# Fitting a nanobody to the helical face of an HPt domain

This site poses a problem of mixed chemistry. On the target, an HPt domain-containing protein from Bdellovibrionales, helices display greasy leucines among serines, histidines and other polar side chains. A binder has to cover the nonpolar surface while satisfying the polar groups it takes away from water.

The target sequence: MSEFKHVDKSAMLHLLEHAGDAGKDLIKSLLQLYESNTPGILSKMKEDIDSSSMGDLCQQAHSLKSSSMSLGAFKMAEVSASIENVLMKKQNREIEFFQEKLNELNQLFPITIEELEQVAKNMV

The starting nanobody: QVQLVESGGGLVQAGGSLRLSCAASGYTSDINAMGWYRQAPGKERELVAGISGVGDSTYYADSVKGRFTISRDNAKNTVYLQMNSLKPEDTAVYYCAAVVYRGGTELYWGQGTQVTVSS

Predicted complex (target, then binder):
Amino acid sequence: MSEFKHVDKSAMLHLLEHAGDAGKDLIKSLLQLYESNTPGILSKMKEDIDSSSMGDLCQQAHSLKSSSMSLGAFKMAEVSASIENVLMKKQNREIEFFQEKLNELNQLFPITIEELEQVAKNMV
Amino acid sequence: QVQLVESGGGLVQAGGSLRLSCAASGYTSDINAMGWYRQAPGKERELVAGISGVGDSTYYADSVKGRFTISRDNAKNTVYLQMNSLKPEDTAVYYCAAVVYRGGTELYWGQGTQVTVSS
């Protein structure tokens, strides 16, 4: 049974294994960068949805998916991927679909940060 | 694959400035974060500064806050470290690093560039 419902700790374990002496500093910096950068990505996604800038929205969703996966934040990554996949496959969706997915990301983010901090604490 | 090439190291007097560059090539659109580490003789490699791959979020070690600035030029896929008010304690080999996600998380390092600060 998983201890964390939003974060897979194997991603940080992988970083520690590959970074040697630098691993703890790397995790600390990536977590801080993710925590400080993600609100701006979410705000940009809202602007893109409101202005129907779907190419830009796709780029933001891709970036959030990638940064989330690198830290093991799989719920954030899944929602970001659902946005990206719809846009890459040119599927027709009402604007409400994207608004609902962004709302999910906004709700997931603080929970995800708490779990990421707990996972990182176990590795310091 | 991602390749990282540092430049800009050298010898400088205390109080001086240097600007390091790290040019990235290969799968650069998948870079989640880049950063600078340094390693002085007989010491462990330590983080100096980091920057997000998208957006302008930055991270600094306490020892360099207010003196060093990390920045990115997306058109050139290049990350810079502006080092001002240099101290002999800043003497080290400086390494560029990149974190990339492509089906798994990958970590890449440059070969390093020497910075020597004379008193």

Every structure and outcome here is computed, and none is measured in an experiment. Each trial makes one or more swaps in the template, meaning the best design so far. CDR1, CDR2 and CDR3 are the nanobody's binding loops.

## Trial 1: D30S, V54L, G55R

Q: Binder Val54 rests on target Ser63 and hydrogen-bonds through its backbone to target Asn37. Binder Asp30 and Gly55 graze target His62 and Asn37, respectively. What do D30S, V54L and G55R do?

A: They are predicted to weaken binding greatly, and the template stays. No reliable pose emerges. Two larger side chains may crowd CDR2, but their effects cannot be separated from the lost aspartate.

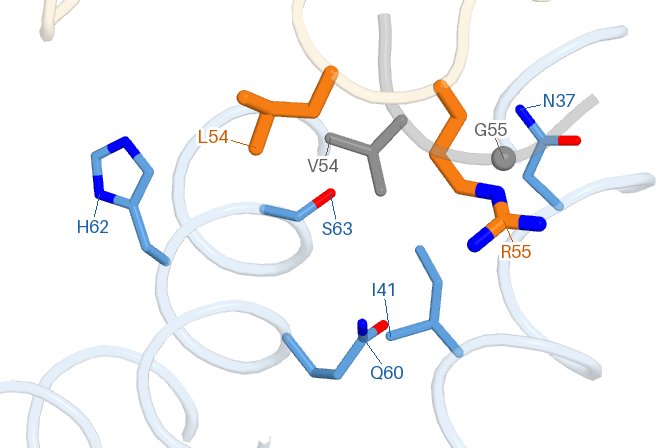
V54L and G55R near target Asn37, His62 and Ser63, with old side chains gray, new ones orange and target residues blue. Here and below, any dashes link polar atoms that lie close in one sampled model; the text follows the consensus of the predictions, so the two can differ.

## Trial 2: I51L

Q: Binder Ile51, in CDR2, only brushes target Leu33. What happens when I51L substitutes its isomer?

A: This swap alone is predicted to weaken binding sharply, leaving the nanobody's placement uncertain. So slight a contact does not explain the loss. Isoleucine's branching near the backbone may support the loop's shape.

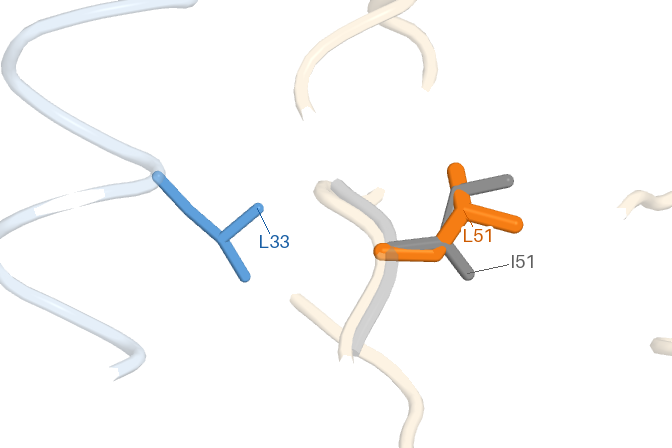
I51L laid onto the template's pose, beside target Leu33.

## Trial 3: Y101K, T105F, L107H

Q: In CDR3, Tyr101 covers target Ser66, Met69 and Ser70. Binder Thr105 touches target Leu15 and hydrogen-bonds with His14 and Ser70, while binder Leu107 meets target Ala19 and Leu26. How do Y101K, T105F and L107H fare?

A: Predicted binding is far weaker, with no dependable pose. Losing threonine's hydroxyl or setting polar histidine against nonpolar residues could contribute, though no swap is isolated.

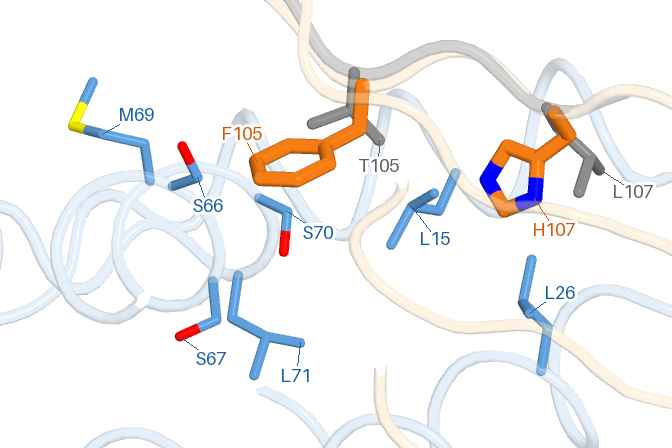
T105F and L107H laid onto the template's pose, near target Leu15, Leu26 and Ser70.

## Trial 4: I51S, T105P, L107F

Q: Binder Ile51 skims target Leu33, binder Thr105 bonds through its backbone to target His14, and binder Leu107 leans on target Leu26. What follows from I51S, T105P and L107F?

A: The set is predicted to weaken binding severely, and its contacts are uncertain. Proline has neither a backbone NH nor a hydroxyl, and serine strips bulk from position 51. Either might matter.

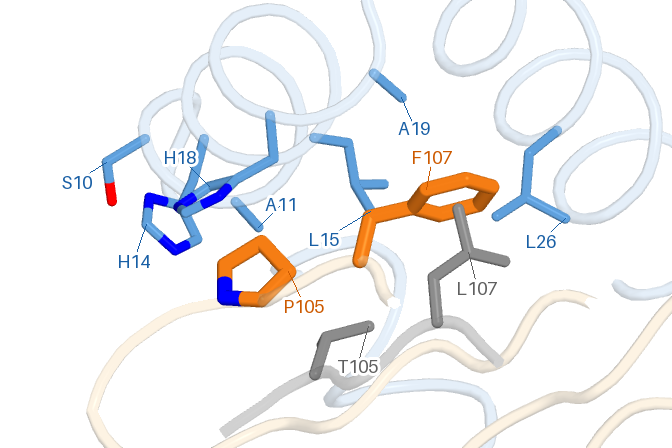
T105P and L107F with target His14, Leu15, Ala19 and Leu26.

## Trial 5: G50A, I51V, Y59S

Q: In CDR2, Tyr59 lies across target Ser29, Gln32 and Leu33, the last of which binder Gly50 and Ile51 just reach. What comes of G50A, I51V and Y59S?

A: A large weakening of binding is predicted, without a trustworthy pose. Serine probably cannot cover the surface that the ring does, and the other swaps may disturb the loop's base.

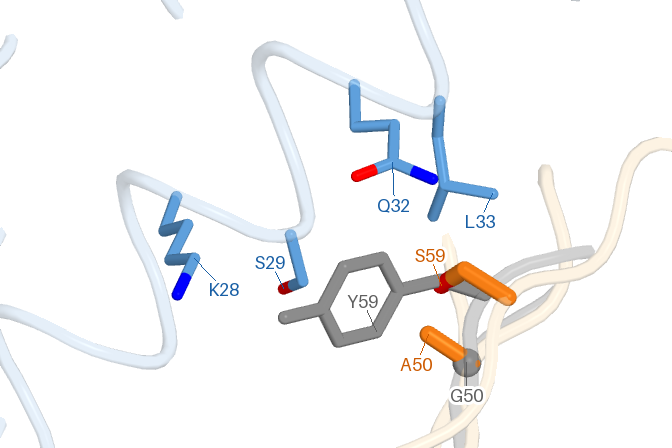
Y59S and G50A laid onto the template's pose, by target Ser29, Gln32 and Leu33.

## Trial 6: G55N, Y101E

Q: Binder Gly55 lightly meets target Asn37, and binder Tyr101 sits against target Ser66, Met69 and Ser70. How does the design respond to G55N and Y101E?

A: The pair is predicted to weaken binding greatly, and no clear placement results. Glycine may allow a turn that other residues strain, but this trial cannot divide the blame.

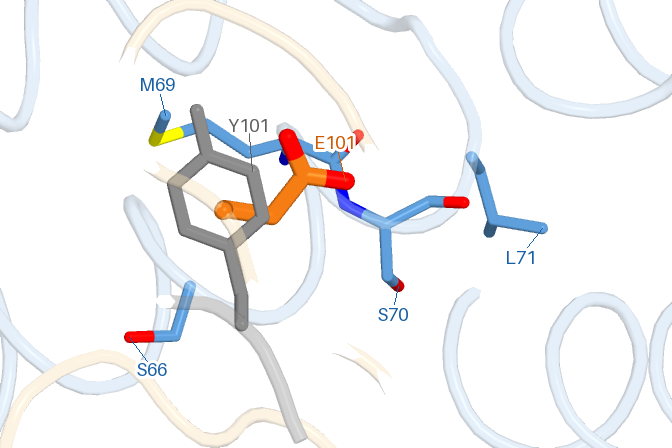
Y101E beside target Ser66, Met69 and Ser70.

## Trial 7: G104E

Q: Binder Gly104, in CDR3, has no lasting contact with the target. What does adding an acidic side chain through G104E do?

A: It is predicted to strengthen binding, and this design becomes the template. Glu104 grazes target His14, and elsewhere binder Asp30 gains a hydrogen bond to target His62. A carboxylate may suit the nearby histidine, though such light contact suggests that some of the benefit is indirect.

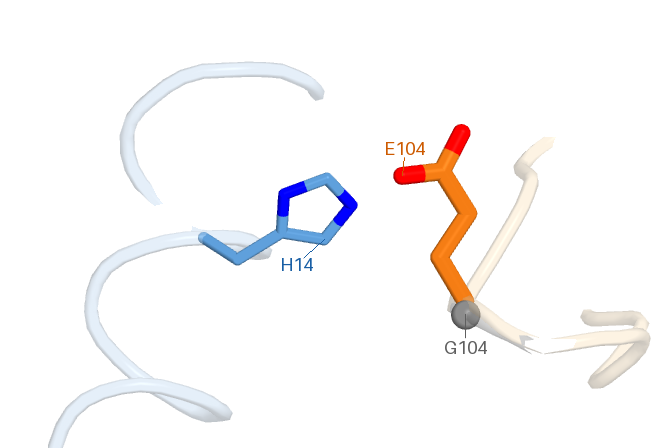
G104E beside target His14.

## Trial 8: D56Q, Y101R

Q: In the new template, Asp56 brushes target Asn37 and binder Tyr101 rests on target Met69. What is the effect of D56Q and Y101R?

A: Binding is predicted to weaken sharply, so both swaps are dropped. There is no reliable pose to explain why. Both make the nanobody more positive, which may be unfavorable here.

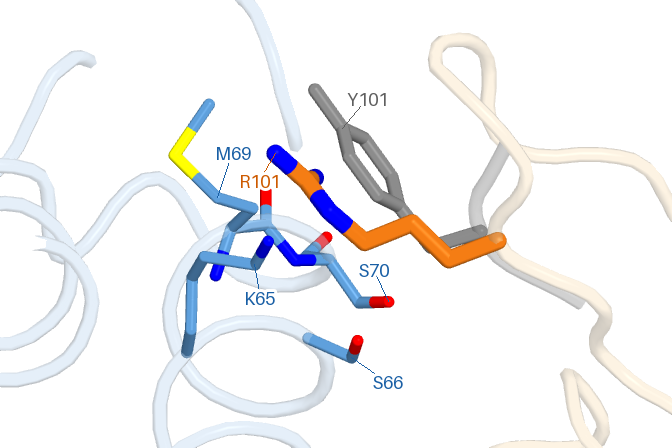
Y101R laid onto the template's pose, near target Lys65, Ser66 and Met69.

## Trial 9: I51V, G55P, Y59F

Q: Binder Ile51 and Gly55 skim target Leu33 and Asn37, respectively, while binder Tyr59 covers target Ser29, Gln32 and Leu33. Where do I51V, G55P and Y59F lead?

A: They lead to far weaker predicted binding and an uncertain pose. Phenylalanine keeps the ring, so trimming Ile51 or stiffening the loop with proline seems a likelier cause.

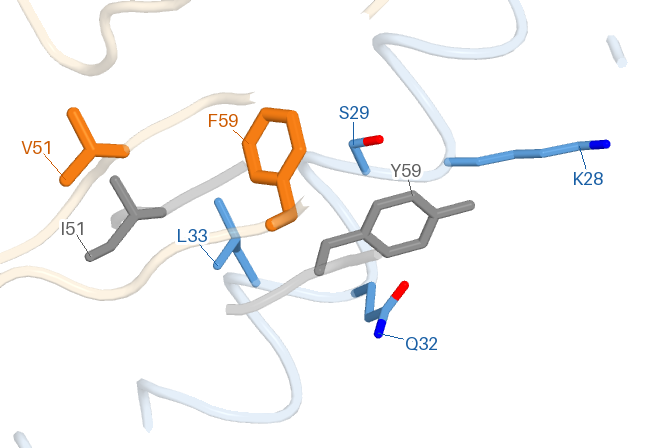
Y59F and I51V with target Ser29, Gln32 and Leu33.

## Trial 10: S29G, Y101I

Q: The binder's own Ser29, in CDR1, just reaches target His62, and its Tyr101 contacts target Met69. What happens with S29G and Y101I?

A: Together they are predicted to weaken binding severely. No dependable contacts explain it. Glycine might loosen CDR1, or branched isoleucine might fit CDR3 poorly.

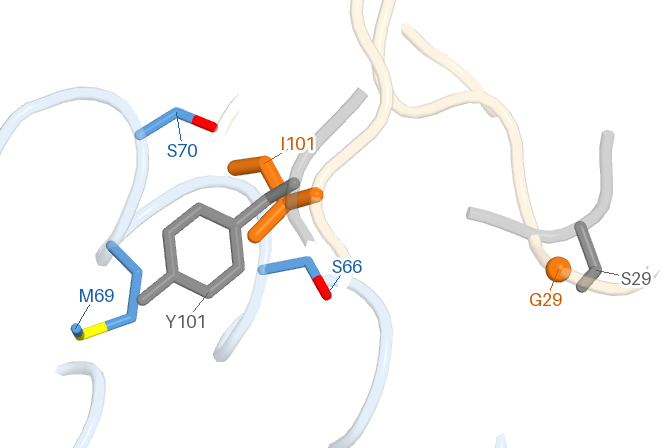
Y101I and S29G laid onto the template's pose, with target Ser66, Met69 and Ser70.

## Trial 11: S57L, Y59P

Q: Binder Ser57 hydrogen-bonds to target Ser36 and Asn37, and binder Tyr59 spans target Ser29, Gln32 and Leu33. How do the nonpolar swaps S57L and Y59P fare?

A: They are predicted to weaken binding greatly. The nanobody sits differently, with Leu57 against target Leu30, Leu33, Tyr34, Ser67 and Leu71, and binder Pro59 against target Ser29, Leu30 and Leu33. This greasy contact apparently cannot replace serine's hydrogen bonds and tyrosine's ring.

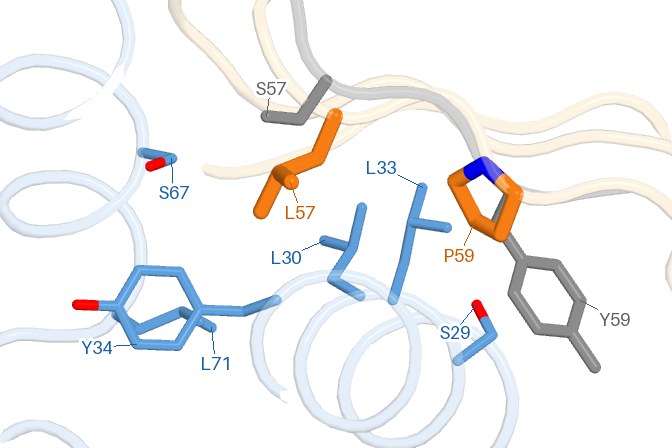
S57L and Y59P, with the old binder laid onto the new pose, near target Leu30, Leu33 and Tyr34.

## Trial 12: G55S, S57R, Y59D

Q: Binder Gly55 grazes target Asn37, binder Ser57 bonds to target Ser36 and Asn37, and binder Tyr59 lies over target Leu33 and its neighbors. What do G55S, S57R and Y59D bring?

A: Predicted binding falls steeply, and the placement is unresolved. Arginine may be too long for serine's close hydrogen bonds, and aspartate would be costly to bury against leucine.

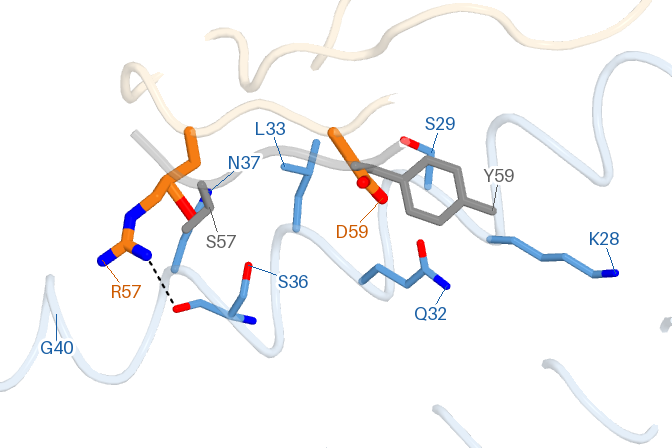
S57R and Y59D near target Gln32, Leu33, Ser36 and Asn37.

## Trial 13: N32F, S52M

Q: Binder Asn32, in CDR1, hydrogen-bonds to target Ser70 and the backbone of Ser66. Binder Ser52, in CDR2, brushes target Leu33 and Asn37. What results from N32F and S52M?

A: The pair is predicted to strengthen binding and joins the template. Phe32 nestles against target Leu30, Ser67, Ser70 and Leu71, while binder Met52 presses on target Leu33 and Asn37. Binder Asp56 and Ser57 gain backbone hydrogen bonds to target Asn37, and binder Val99 reaches target Leu26. Covering leucines plausibly outweighs the lost asparagine bonds, although neither swap can take sole credit.

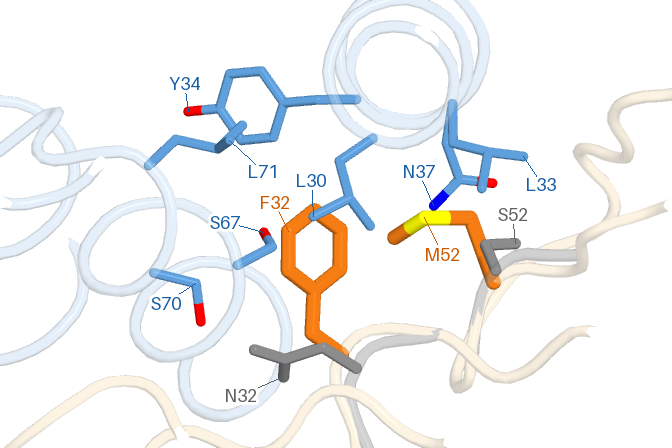
N32F and S52M among target Leu30, Leu33, Asn37 and Leu71.

## Trial 14: I51W, L107H

Q: Binder Ile51 still skims target Leu33, and binder Leu107 rests on target Ala19 and Leu26. What do I51W and L107H change?

A: They are predicted to weaken binding sharply and are discarded. The pose shifts, Trp51 only grazes the target, and His107 keeps target Leu26 but loses Ala19. Binder Met52 gains target Leu30, but contacts with target His62, Leu71 and Ala22 are lost. Tryptophan's bulk may displace CDR2, while histidine may suit the nonpolar patch less well.

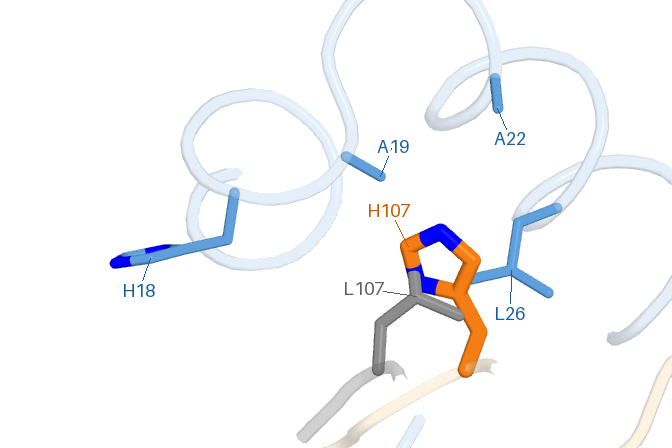
L107H near target His18, Ala19, Ala22 and Leu26.

## Trial 15: S29D, G53W, Y101E

Q: Binder Ser29 now bonds through its backbone to target His62, binder Gly53 has no steady partner, and binder Tyr101 touches target Ser66 and Met69. How do S29D, G53W and Y101E turn out?

A: They are predicted to strengthen binding, and all three enter the template. Glu101 keeps both of tyrosine's partners, Asp29 merely brushes target His62, and Trp53 finds no steady contact. Binder Val99 loses target Leu26, and binder Thr105 loses its hydrogen bond to target Ser70. These contacts do not explain the gain. Since Y101E is accepted here, G55N looks the likelier culprit in trial 6, though the templates differ.

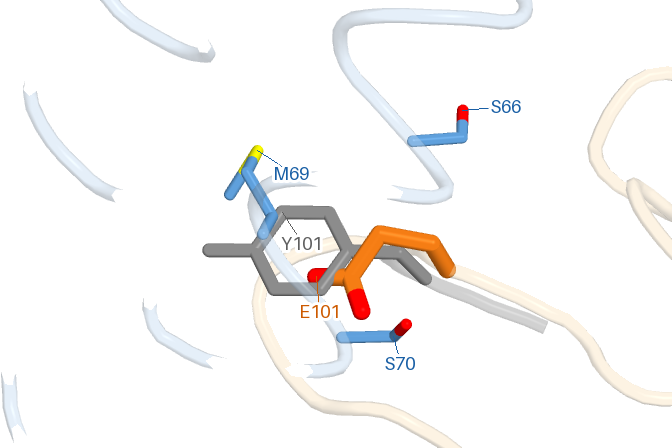
Y101E with target Ser66, Met69 and Ser70.

## Trial 16: Y59W

Q: Binder Tyr59 lies on target Ser29, Gln32 and Leu33. What does the larger ring of Y59W do?

A: Predicted binding is essentially unchanged, so the template keeps tyrosine. Trp59 covers the same residues and adds a hydrogen bond to target Gln32, while binder Leu47 loses touch with target Ser29. The gain and loss may cancel.

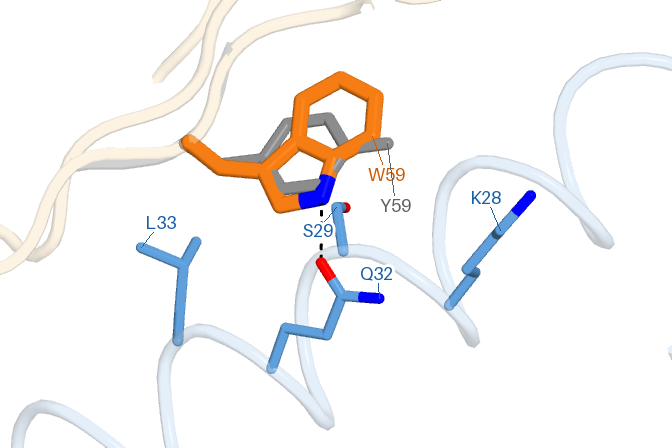
Y59W beside target Ser29, Gln32 and Leu33.

## The design with S29D, N32F, S52M, G53W, Y101E and G104E

The best design overall comes from trial 15 and is predicted to bind far more strongly than the starting nanobody.

Its sequence: QVQLVESGGGLVQAGGSLRLSCAASGYTDDIFAMGWYRQAPGKERELVAGIMWVGDSTYYADSVKGRFTISRDNAKNTVYLQMNSLKPEDTAVYYCAAVVERGETELYWGQGTQVTVSS

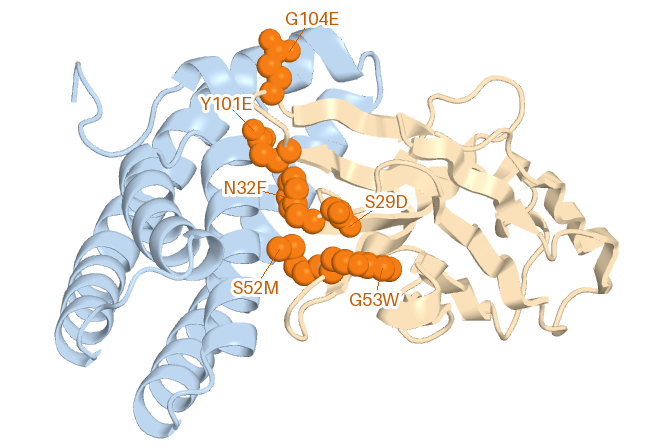
The whole final complex, with the target pale blue, the binder pale orange and side chains that differ from the start as orange spheres.

## What this target wants

The predictions favor nonpolar cover for the target's leucines. Binder Phe32 and Met52, tested only together, cover target Leu30 and Leu33, respectively. An aromatic ring at binder position 59, tyrosine or tryptophan, also lies on target Leu33. Binder Leu107 meets target Leu26, and the framework's Tyr37, Leu47 and Trp109 extend the interface around target Ala22 and Asp25.

Around that core, they favor polar partners. A small hydroxyl side chain at binder position 57 bonds to target Ser36 and Asn37, helped by the CDR2 backbone. Binder Thr105 and Glu104 engage target His14, and G104E is the only swap that improves predicted binding when tested alone. Binder position 101 need not be aromatic, since glutamate serves alongside Asp29 and Trp53.

The predictions argue against replacing binder Ile51, even with leucine. Designs also fare poorly when they replace Gly55, Thr105 or Leu107, enlarge Ser57, remove the ring at position 59, or put lysine, arginine or isoleucine at position 101. Those warnings are less certain, because each rests on swaps made in combination.